How does a helical binder grip a surface built mostly from beta strands? On Rv0080, an uncharacterized protein from Mycobacterium tuberculosis, the site mixes greasy valines and isoleucines with hydroxyls, charges and exposed backbone. A binder has to cover the nonpolar patches without leaving polar groups stranded.

The target sequence: MSPGSRRASPQSAREVVELDRDEAMRLLASVDHGRVVFTRAALPAIRPVNHLVVDGRVIGRTRLTAKVSVAVRSSADAGVVVAYEADDLDPRRRTGWSVVVTGLATEVSDPEQVARYQRLLHPWVNMAMDTVVAIEPEIVTGIRIVADSRTP

The starting design, an 81-residue minibinder with three helices: NRGSIWGQRIAALLRAAAAFQLFRKLRAKLKEKGLDKVVEEGDREKEELAAAYEKGQIDPEEFLEKLEEVVDRLKKIVESA

A model of the two together, with the target as the first chain:
């Protein structure tokens, strides 16, 4: 078995590097959309969301809360724990990064804050009667997938 | 092998979110019962586990197992109180 040249680079040459919290949050802030992962009626659900990172929180504008805000508003806990993932992956190079935030999602109800966030967030999926949701990051993890084709 | 990094991450995310959600519900019940010291200990344990996991000091399986142990302990206290 000959060691790989660049033309014969082995597929196992990719490396996964864990990101610390600060780098993960900076990368999350560098893109404007992701997906929320949650449980609805005992089944997994995933919804696309446009987001900003403001004061260490993920601020999203979405209709995910047509179902989630009913649960949040009627919950004695005043919110629902979700996961939020964003990434920038290059499928041709098989490199990039992915960040996951796990934490409490609550509806933003202050009219001034809602108006501010709605001006800053233009949803890619136009939604009538959408809401603004804040996700407080309790756990932040991330990975970077790197090519090692430049490794000696 | 189908063990893609994404499939394993999704399963772990749903499991972690469920554990945190149940923790929040049990915490509220413990507060209603006036068990403030149990709440404080539970908060400390959860925060220590989350920090250790973020810093890579424990792997995802160990994190989930220990988190679920904390939740199970709180559930038993709520049920017995």
């Amino acid at each position: 078995m000959s060691p790989g040249s660049r033309r014969a680079s082995p597929q196992s040459a990719r490396e996964v590097v864990e990101l610390d919290r600060d780098e993960a949050m900076r990368l999350l802030a560098s893109v404007d959309h992701g997906r929320v992962v949650f449980t609805r009626a005992a089944l997994p659900a995933i919804r696309p969301v446009n987001h900003l990172v403001v004061d260490g929180r993920v601020i999203g504008r979405t209709r995910l809360t047509a179902k989630v805000s009913v649960a949040v508003r009627s919950s004695a806990d005043a919110g629902v724990v979700v996961a939020y993932e964003a990434d920038d992956l290059d499928p041709r190079r098989r490199t990039g990064w992915s960040v996951v935030v796990t934490g409490l999602a609550t509806e933003v109800s202050d009219p001034e804050q809602v108006a501010r966030y709605q001006r800053l967030l233009h949803p890619w999926v136009n939604m009538a009667m959408d809401t603004v949701v804040a996700i407080e990051p309790e756990i932040v993890t991330g990975i970077r997938i790197v090519a090692d084709s430049r490794t000696p | 092998n189908r063990g893609s990094i994404w499939g394993q991450r999704i399963a772990a995310l749903l499991r972690a979110a469920a554990a945190f959600q149940l923790f929040r519900k049990l915490r509220a019940k413990l507060k209603e019962k006036g068990l403030d010291k149990v709440v404080e200990e539970g908060d400390r344990e959860k925060e220590e586990l989350a920090a250790a996991y973020e810093k890579g000091q424990i792997d995802p399986e160990e994190f989930l197992e220990k988190l679920e142990e904390v939740v199970d302990r709180l559930k038993k206290i709520v049920e017995s109180a």

All structures and outcomes here are computed, and none has been measured. Each variant is made from, and compared with, the best design so far, called the reference. Residues belong to the binder unless marked as the target's.

## Variant 1: positions 9 and 24

In helix 1, Arg9 grazes the target, while Arg24 hydrogen-bonds to target Asp77's backbone and touches target Leu104. Does changing arginine 9 to methionine and arginine 24 to phenylalanine enhance affinity?

Result: No, predicted affinity is comparable. Met9 has no stable partner, and Phe24 lies against target Leu104 and Glu138. The binder shifts, perhaps offsetting lost contacts with new ones.

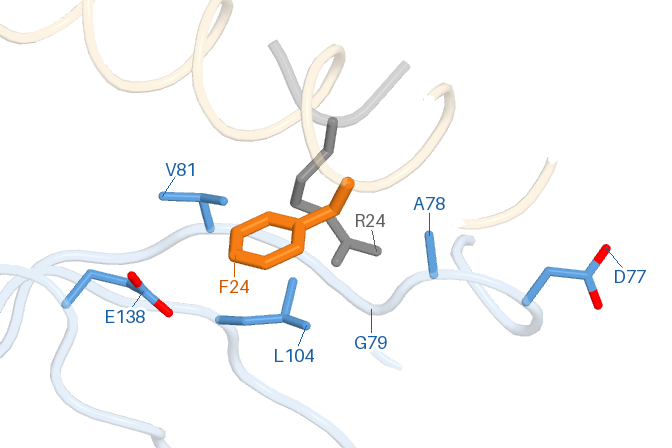
Arginine 24 (gray) to phenylalanine (orange), with target Asp77, Leu104 and Glu138 in blue. These views use one predicted model apiece and draw its polar contacts as dashes; the discussion ignores those that don't recur across predictions.

## Variant 2: positions 20, 25, 54 and 63

Phe20 and Phe63 both touch target Ile139, Lys25 brushes target Asp77, and Glu54 forms a salt bridge with target Arg21. Is it deleterious to change phenylalanine 20 to histidine, lysine 25 to histidine, glutamate 54 to aspartate and phenylalanine 63 to proline?

Result: Yes, severely so in the prediction, which finds no reliable binding arrangement. Proline may disrupt helix 3, though any of the four could contribute.

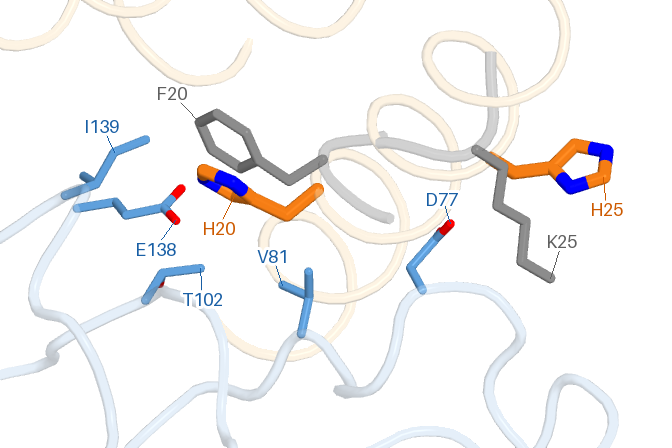
Phenylalanine 20 and lysine 25 to histidine, near target Asp77, Val81 and Ile139.

## Variant 3: positions 14, 25, 45 and 73

Leu14 rests on target Val37 and Pro44, Lys25 is peripheral, and Glu45 and Arg73 make no lasting contact. What does changing leucine 14 to isoleucine, lysine 25 to aspartate, glutamate 45 to leucine and arginine 73 to lysine do to affinity?

Result: It sharply reduces predicted affinity, and the binder cannot be placed with confidence. Repulsion between Asp25 and target Asp77 is one possible cause.

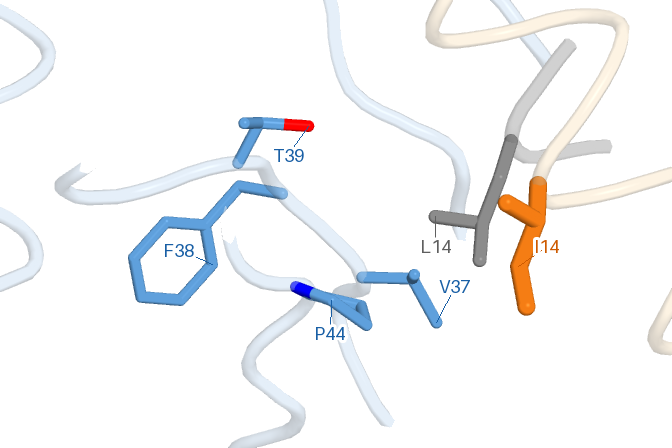
Leucine 14 to isoleucine, beside target Val37 and Pro44.

## Variant 4: positions 5 and 13

Ile5 skims target Val16, and Leu13 covers target Ala83 and Val100. With isoleucine 5 to tryptophan and leucine 13 to tyrosine, does binding drop?

Result: No, modelled binding holds steady. Trp5 reaches target Ile143, while Tyr13 trades contact with target Ala83 for a hydrogen bond to target Thr141.

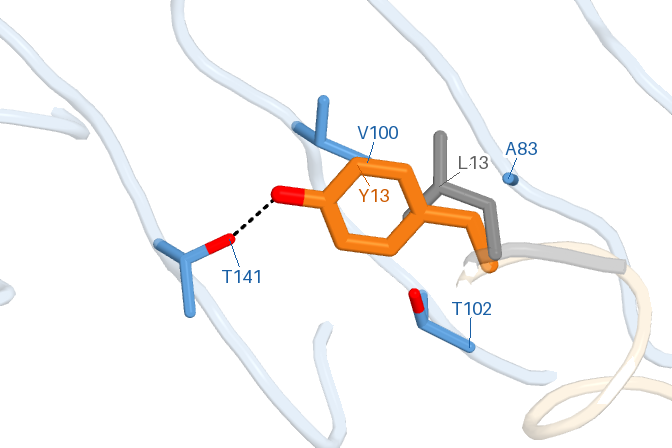
Leucine 13 to tyrosine, among target Ala83, Val100 and Thr141.

## Variant 5: positions 14, 20, 21 and 53

Leu14 and Phe20 lie on the target's strands, Gln21 hydrogen-bonds to target Val81's backbone, and Tyr53 covers target Ile139 and Thr141. Would leucine 14 to tryptophan, phenylalanine 20 to isoleucine, glutamine 21 to histidine and tyrosine 53 to threonine make the binder better?

Result: Probably not; the prediction looks unchanged. Trp14 and Ile20 keep the old partners, whereas His21 and Thr53 nearly let go. New contacts near the binder's N-terminus may compensate.

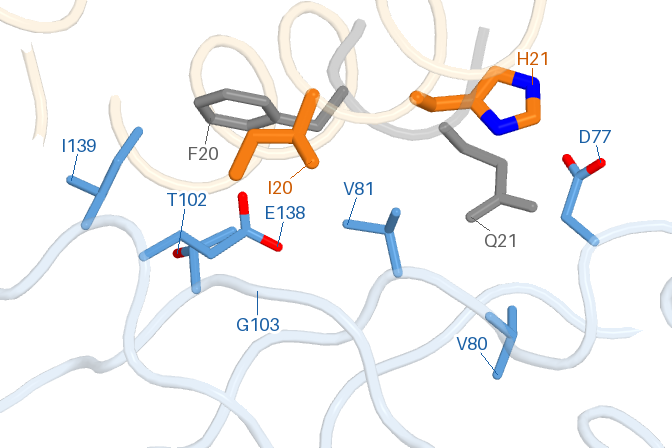
Phenylalanine 20 to isoleucine and glutamine 21 to histidine, near target Val81, Thr102 and Ile139.

## Variant 6: position 14

Leu14 sits in helix 1, against target Val37 and Pro44. Does leucine 14 to isoleucine alone enhance affinity?

Result: No, computed affinity is diminished. Ile14 touches the same residues, so its own contacts do not explain the loss. Branching next to the backbone may suit the helix less well.

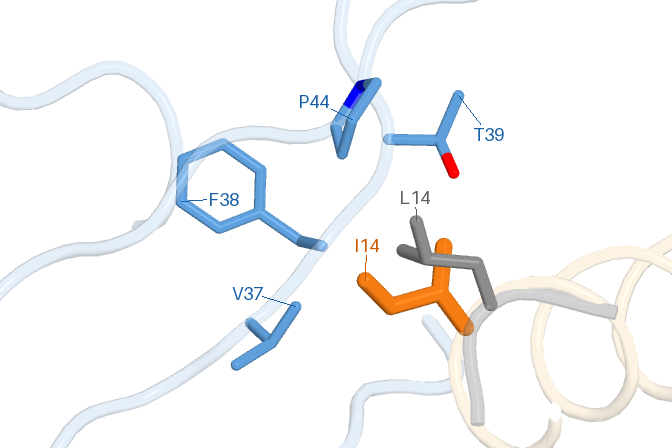
Leucine 14 to isoleucine, with target Val37, Phe38, Thr39 and Pro44.

## Variant 7: positions 5, 13, 20 and 53

Ile5 is marginal, Leu13 meets target Val100, Phe20 meets target Val81 and Glu138, and Tyr53 meets target Ile139 and Thr141. Is it deleterious to change isoleucine 5 to valine, leucine 13 to histidine, phenylalanine 20 to glutamate and tyrosine 53 to phenylalanine?

Result: Probably, according to the prediction. His13 hydrogen-bonds to target Thr102 and Thr141, but Glu20 brings negative charge close to target Glu138, and Glu54 loses its salt bridge. These costs may outweigh the gains.

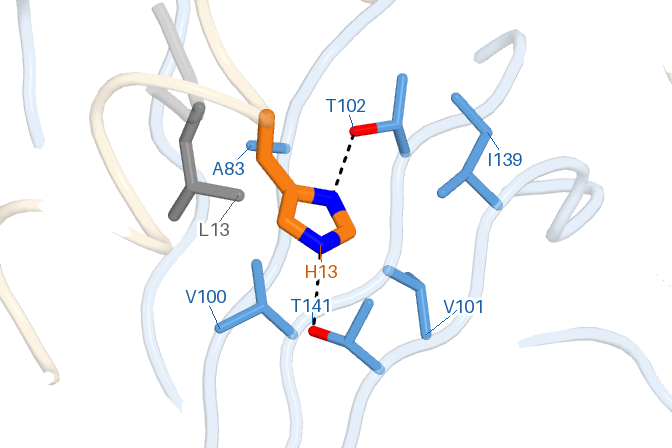
Leucine 13 to histidine, near target Val100, Thr102 and Thr141.

## Variant 8: positions 6, 17, 50 and 60

Trp6, Ala17 and Ala50 touch target Ser98, Val81 and Ile139 respectively, while Pro60 in helix 3 has no steady partner. With tryptophan 6 to methionine, alanine 17 to valine, alanine 50 to lysine and proline 60 to phenylalanine, does binding drop?

Result: No, predicted binding climbs steeply, and this variant replaces the starting design as the reference. Val17 spans target Val81 to Ala83, Lys50 forms a salt bridge with target Glu138, and Phe60 covers target Ile139 and Thr141. Met6 makes only light contact. Fuller packing and charge pairing likely help, but the credit cannot be divided.

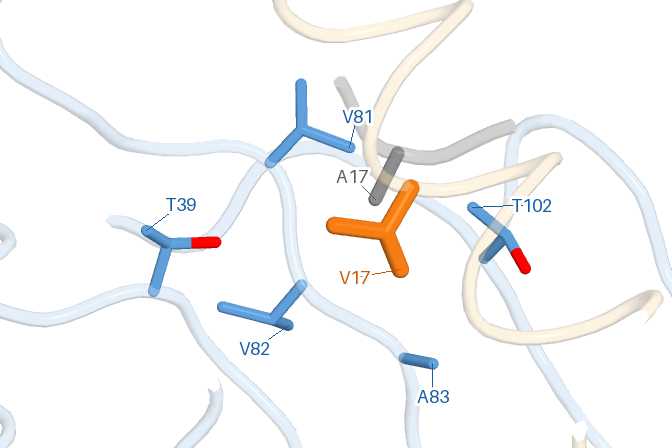
Alanine 17 to valine, facing target Val81, Val82 and Ala83.

## Variant 9: position 2

Arg2, in the opening loop, has no persistent target contact. What does arginine 2 to asparagine do to affinity?

Result: It leaves predicted affinity alone, plausibly because Asn2 finds no partner either.

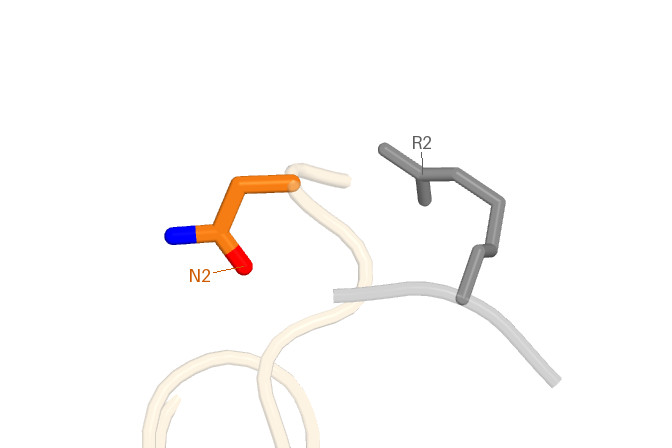
Arginine 2 to asparagine, with the old binder overlaid on the new pose and no target residue close enough to draw.

## Variant 10: positions 9 and 53

Arg9 now hydrogen-bonds to both backbone and side chain of target Ser98, and Tyr53 still covers target Ile139 and Thr141. Would arginine 9 to methionine and tyrosine 53 to phenylalanine make the binder better?

Result: Probably not; it looks far worse in the model. Phe53 keeps its partners, while Met9 touches target Ser98 without the hydrogen bonds. Their loss may matter, as may the missing tyrosine hydroxyl.

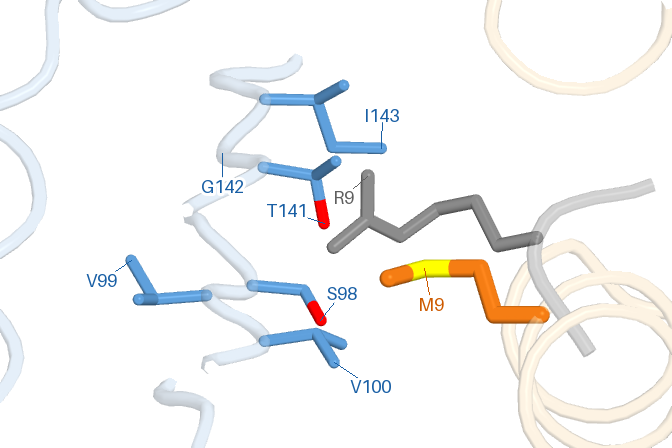
Arginine 9 to methionine, near target Ser98 and Ile143.

## Variant 11: position 24

Arg24 leans on target Asp77 and Leu104, hydrogen-bonding to the former's backbone. Does arginine 24 to tyrosine enhance affinity?

Result: No, expected affinity is diminished. Tyr24 hydrogen-bonds to target Glu138 instead, and Arg9 loosens its hold on target Ser98, which may be part of the cost.

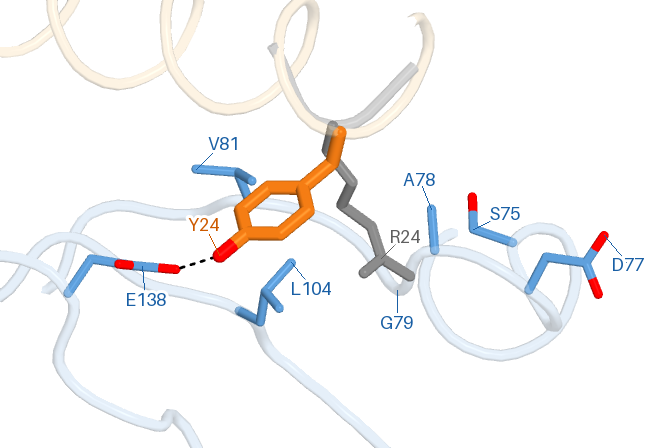
Arginine 24 to tyrosine, with target Asp77, Leu104 and Glu138.

## Variant 12: positions 2 and 10

Neither Arg2 nor Ile10 consistently touches the target. Is changing arginine 2 to asparagine and isoleucine 10 to methionine deleterious?

Result: No, it is predicted to be slightly advantageous, and both substitutions join the reference. Asn2 meets target Ile145, and Met10 brushes target Ile46. Since Asn2 alone is neutral, Met10 or the pairing is probably responsible.

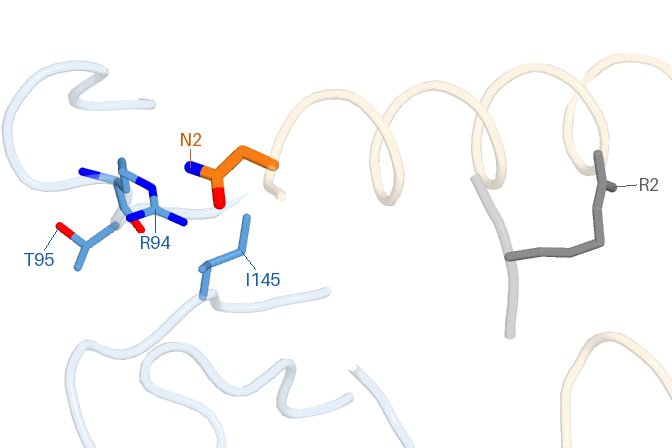
Arginine 2 to asparagine near target Arg94, Thr95 and Ile145, with the old binder overlaid on the new pose.

## Variant 13: positions 1, 5, 14 and 24

Asn1 is free, Ile5 touches target Val16, Leu14 grazes target Val37 and Pro44, and Arg24 pairs with target Asp77. What does changing asparagine 1 to tryptophan, isoleucine 5 to tyrosine, leucine 14 to phenylalanine and arginine 24 to phenylalanine do to affinity?

Result: It reduces computed affinity. All the new rings except Trp1 contact the target, but the salt bridge to target Asp77 disappears and Leu13 loses packing. The added bulk may unseat helix 1.

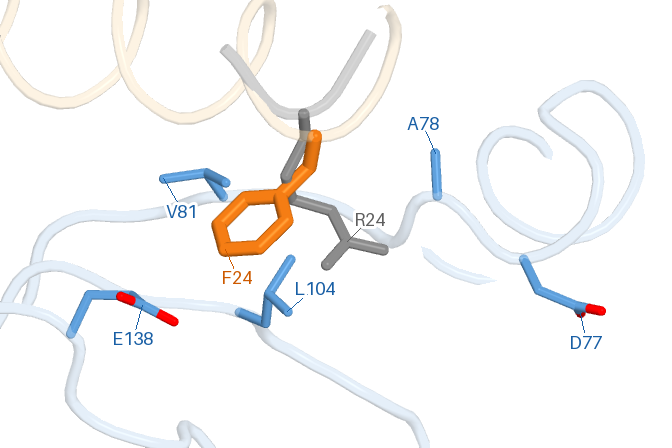
Arginine 24 to phenylalanine, near target Asp77, Leu104 and Glu138.

## Variant 14: positions 9, 13, 24 and 60

Arg9 and Arg24 hold target Ser98 and Asp77, while Leu13 and Phe60 cover patches around target Val100 and Ile139. With arginine 9 to methionine, leucine 13 to alanine, arginine 24 to phenylalanine and phenylalanine 60 to isoleucine, does binding drop?

Result: No, predicted binding holds steady. Ala13 and Ile60 cover less, but Met9 spreads across target Ser98 to Val100 and Phe24 reaches target Val81, perhaps making up the difference.

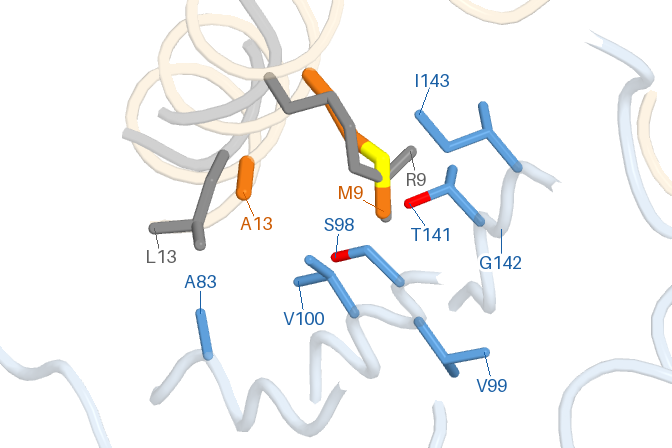
Arginine 9 to methionine and leucine 13 to alanine, near target Ala83, Ser98 and Val100.

## Variant 15: position 17

Val17 points from helix 1 toward target Val81, Val82 and Ala83. Would valine 17 to methionine make the binder better?

Result: Probably, yes, by a slight predicted margin, and Met17 enters the reference. It gives up target Val81 but reaches target Val37 and Phe38, suggesting room for a longer, flexible nonpolar chain.

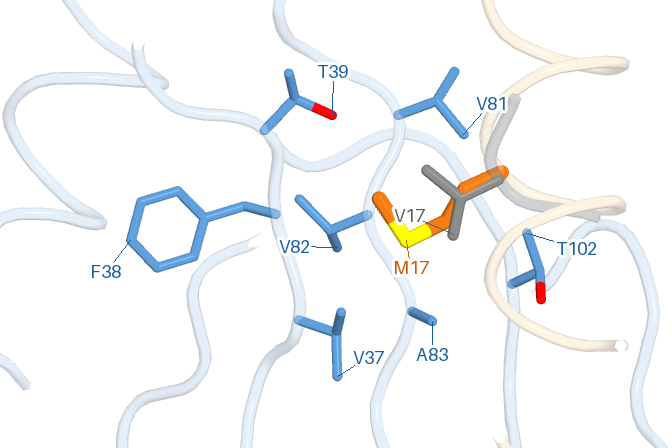
Valine 17 to methionine, among target Val37, Phe38, Val82 and Ala83.

## Variant 16: position 20

Phe20 nestles against target Val81, Thr102, Glu138 and Ile139. Does phenylalanine 20 to tyrosine enhance affinity?

Result: No, modelled affinity is diminished. Tyr20 exchanges target Ile139 for target Gly103, and Gln21 loses its hydrogen bond to the target backbone. Accommodating the hydroxyl may displace the ring and its neighbours.

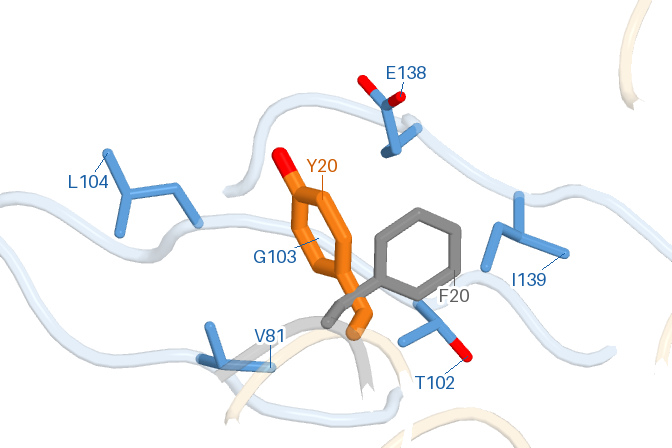
Phenylalanine 20 to tyrosine, with target Val81, Gly103 and Ile139.

## Variant 17: position 16

Ala16, in helix 1, only just reaches target Thr102. Is alanine 16 to arginine deleterious?

Result: Yes, it is predicted to be. Arg16 hydrogen-bonds to target Thr141, but Arg9 loses its bonds to target Ser98. The two arginines may crowd or repel each other.

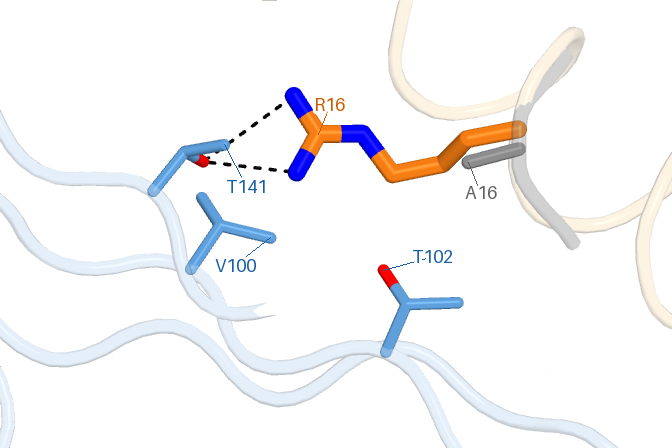
Alanine 16 to arginine, near target Val100, Thr102 and Thr141.

## What this target wants

The best design is variant 15, which carries Asn2, Met6, Met10, Met17, Lys50 and Phe60. It is predicted to bind far better than the start, with a confidently modelled interface.

Its sequence: NNGSIMGQRMAALLRAMAAFQLFRKLRAKLKEKGLDKVVEEGDREKEELKAAYEKGQIDFEEFLEKLEEVVDRLKKIVESA

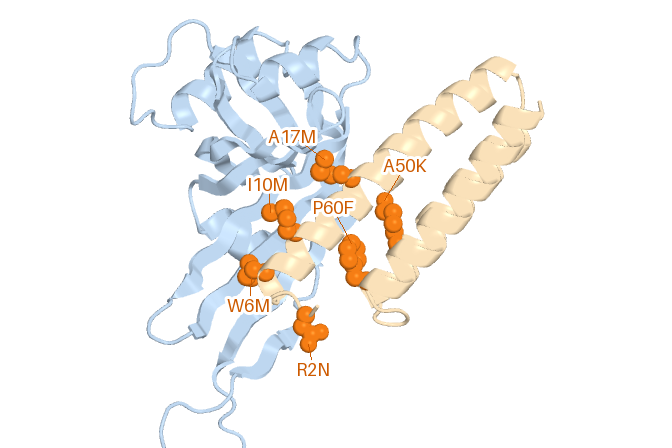
The final complex, with the target pale blue, the binder pale orange and side chains that differ from the start as orange spheres.

The predictions favor a nonpolar face on helix 1: Leu13 over target Val37, Ala83 and Val100, methionine at 17, and Phe20 between target Val81 and Ile139. Hydrogen bonds flank that face, from Arg9 to target Ser98 and from Gln21 and Arg24 to the target backbone. Several of these residues can be replaced in combination, though without gain.

From helices 2 and 3, the favored design surrounds target Ile139 with the aromatic Tyr53, Phe60 and Phe63. It also matches charges, setting Lys46 and Lys50 against target Glu138, and Glu54 against target Arg21.

Single substitutions argue against isoleucine at 14, arginine at 16 and tyrosine at 20 or 24. Combined ones suggest, less firmly, avoiding proline at 63 and acidic side chains near target Asp77 or Glu138. In these models a new contact often costs another elsewhere, so judge each substitution across the whole interface.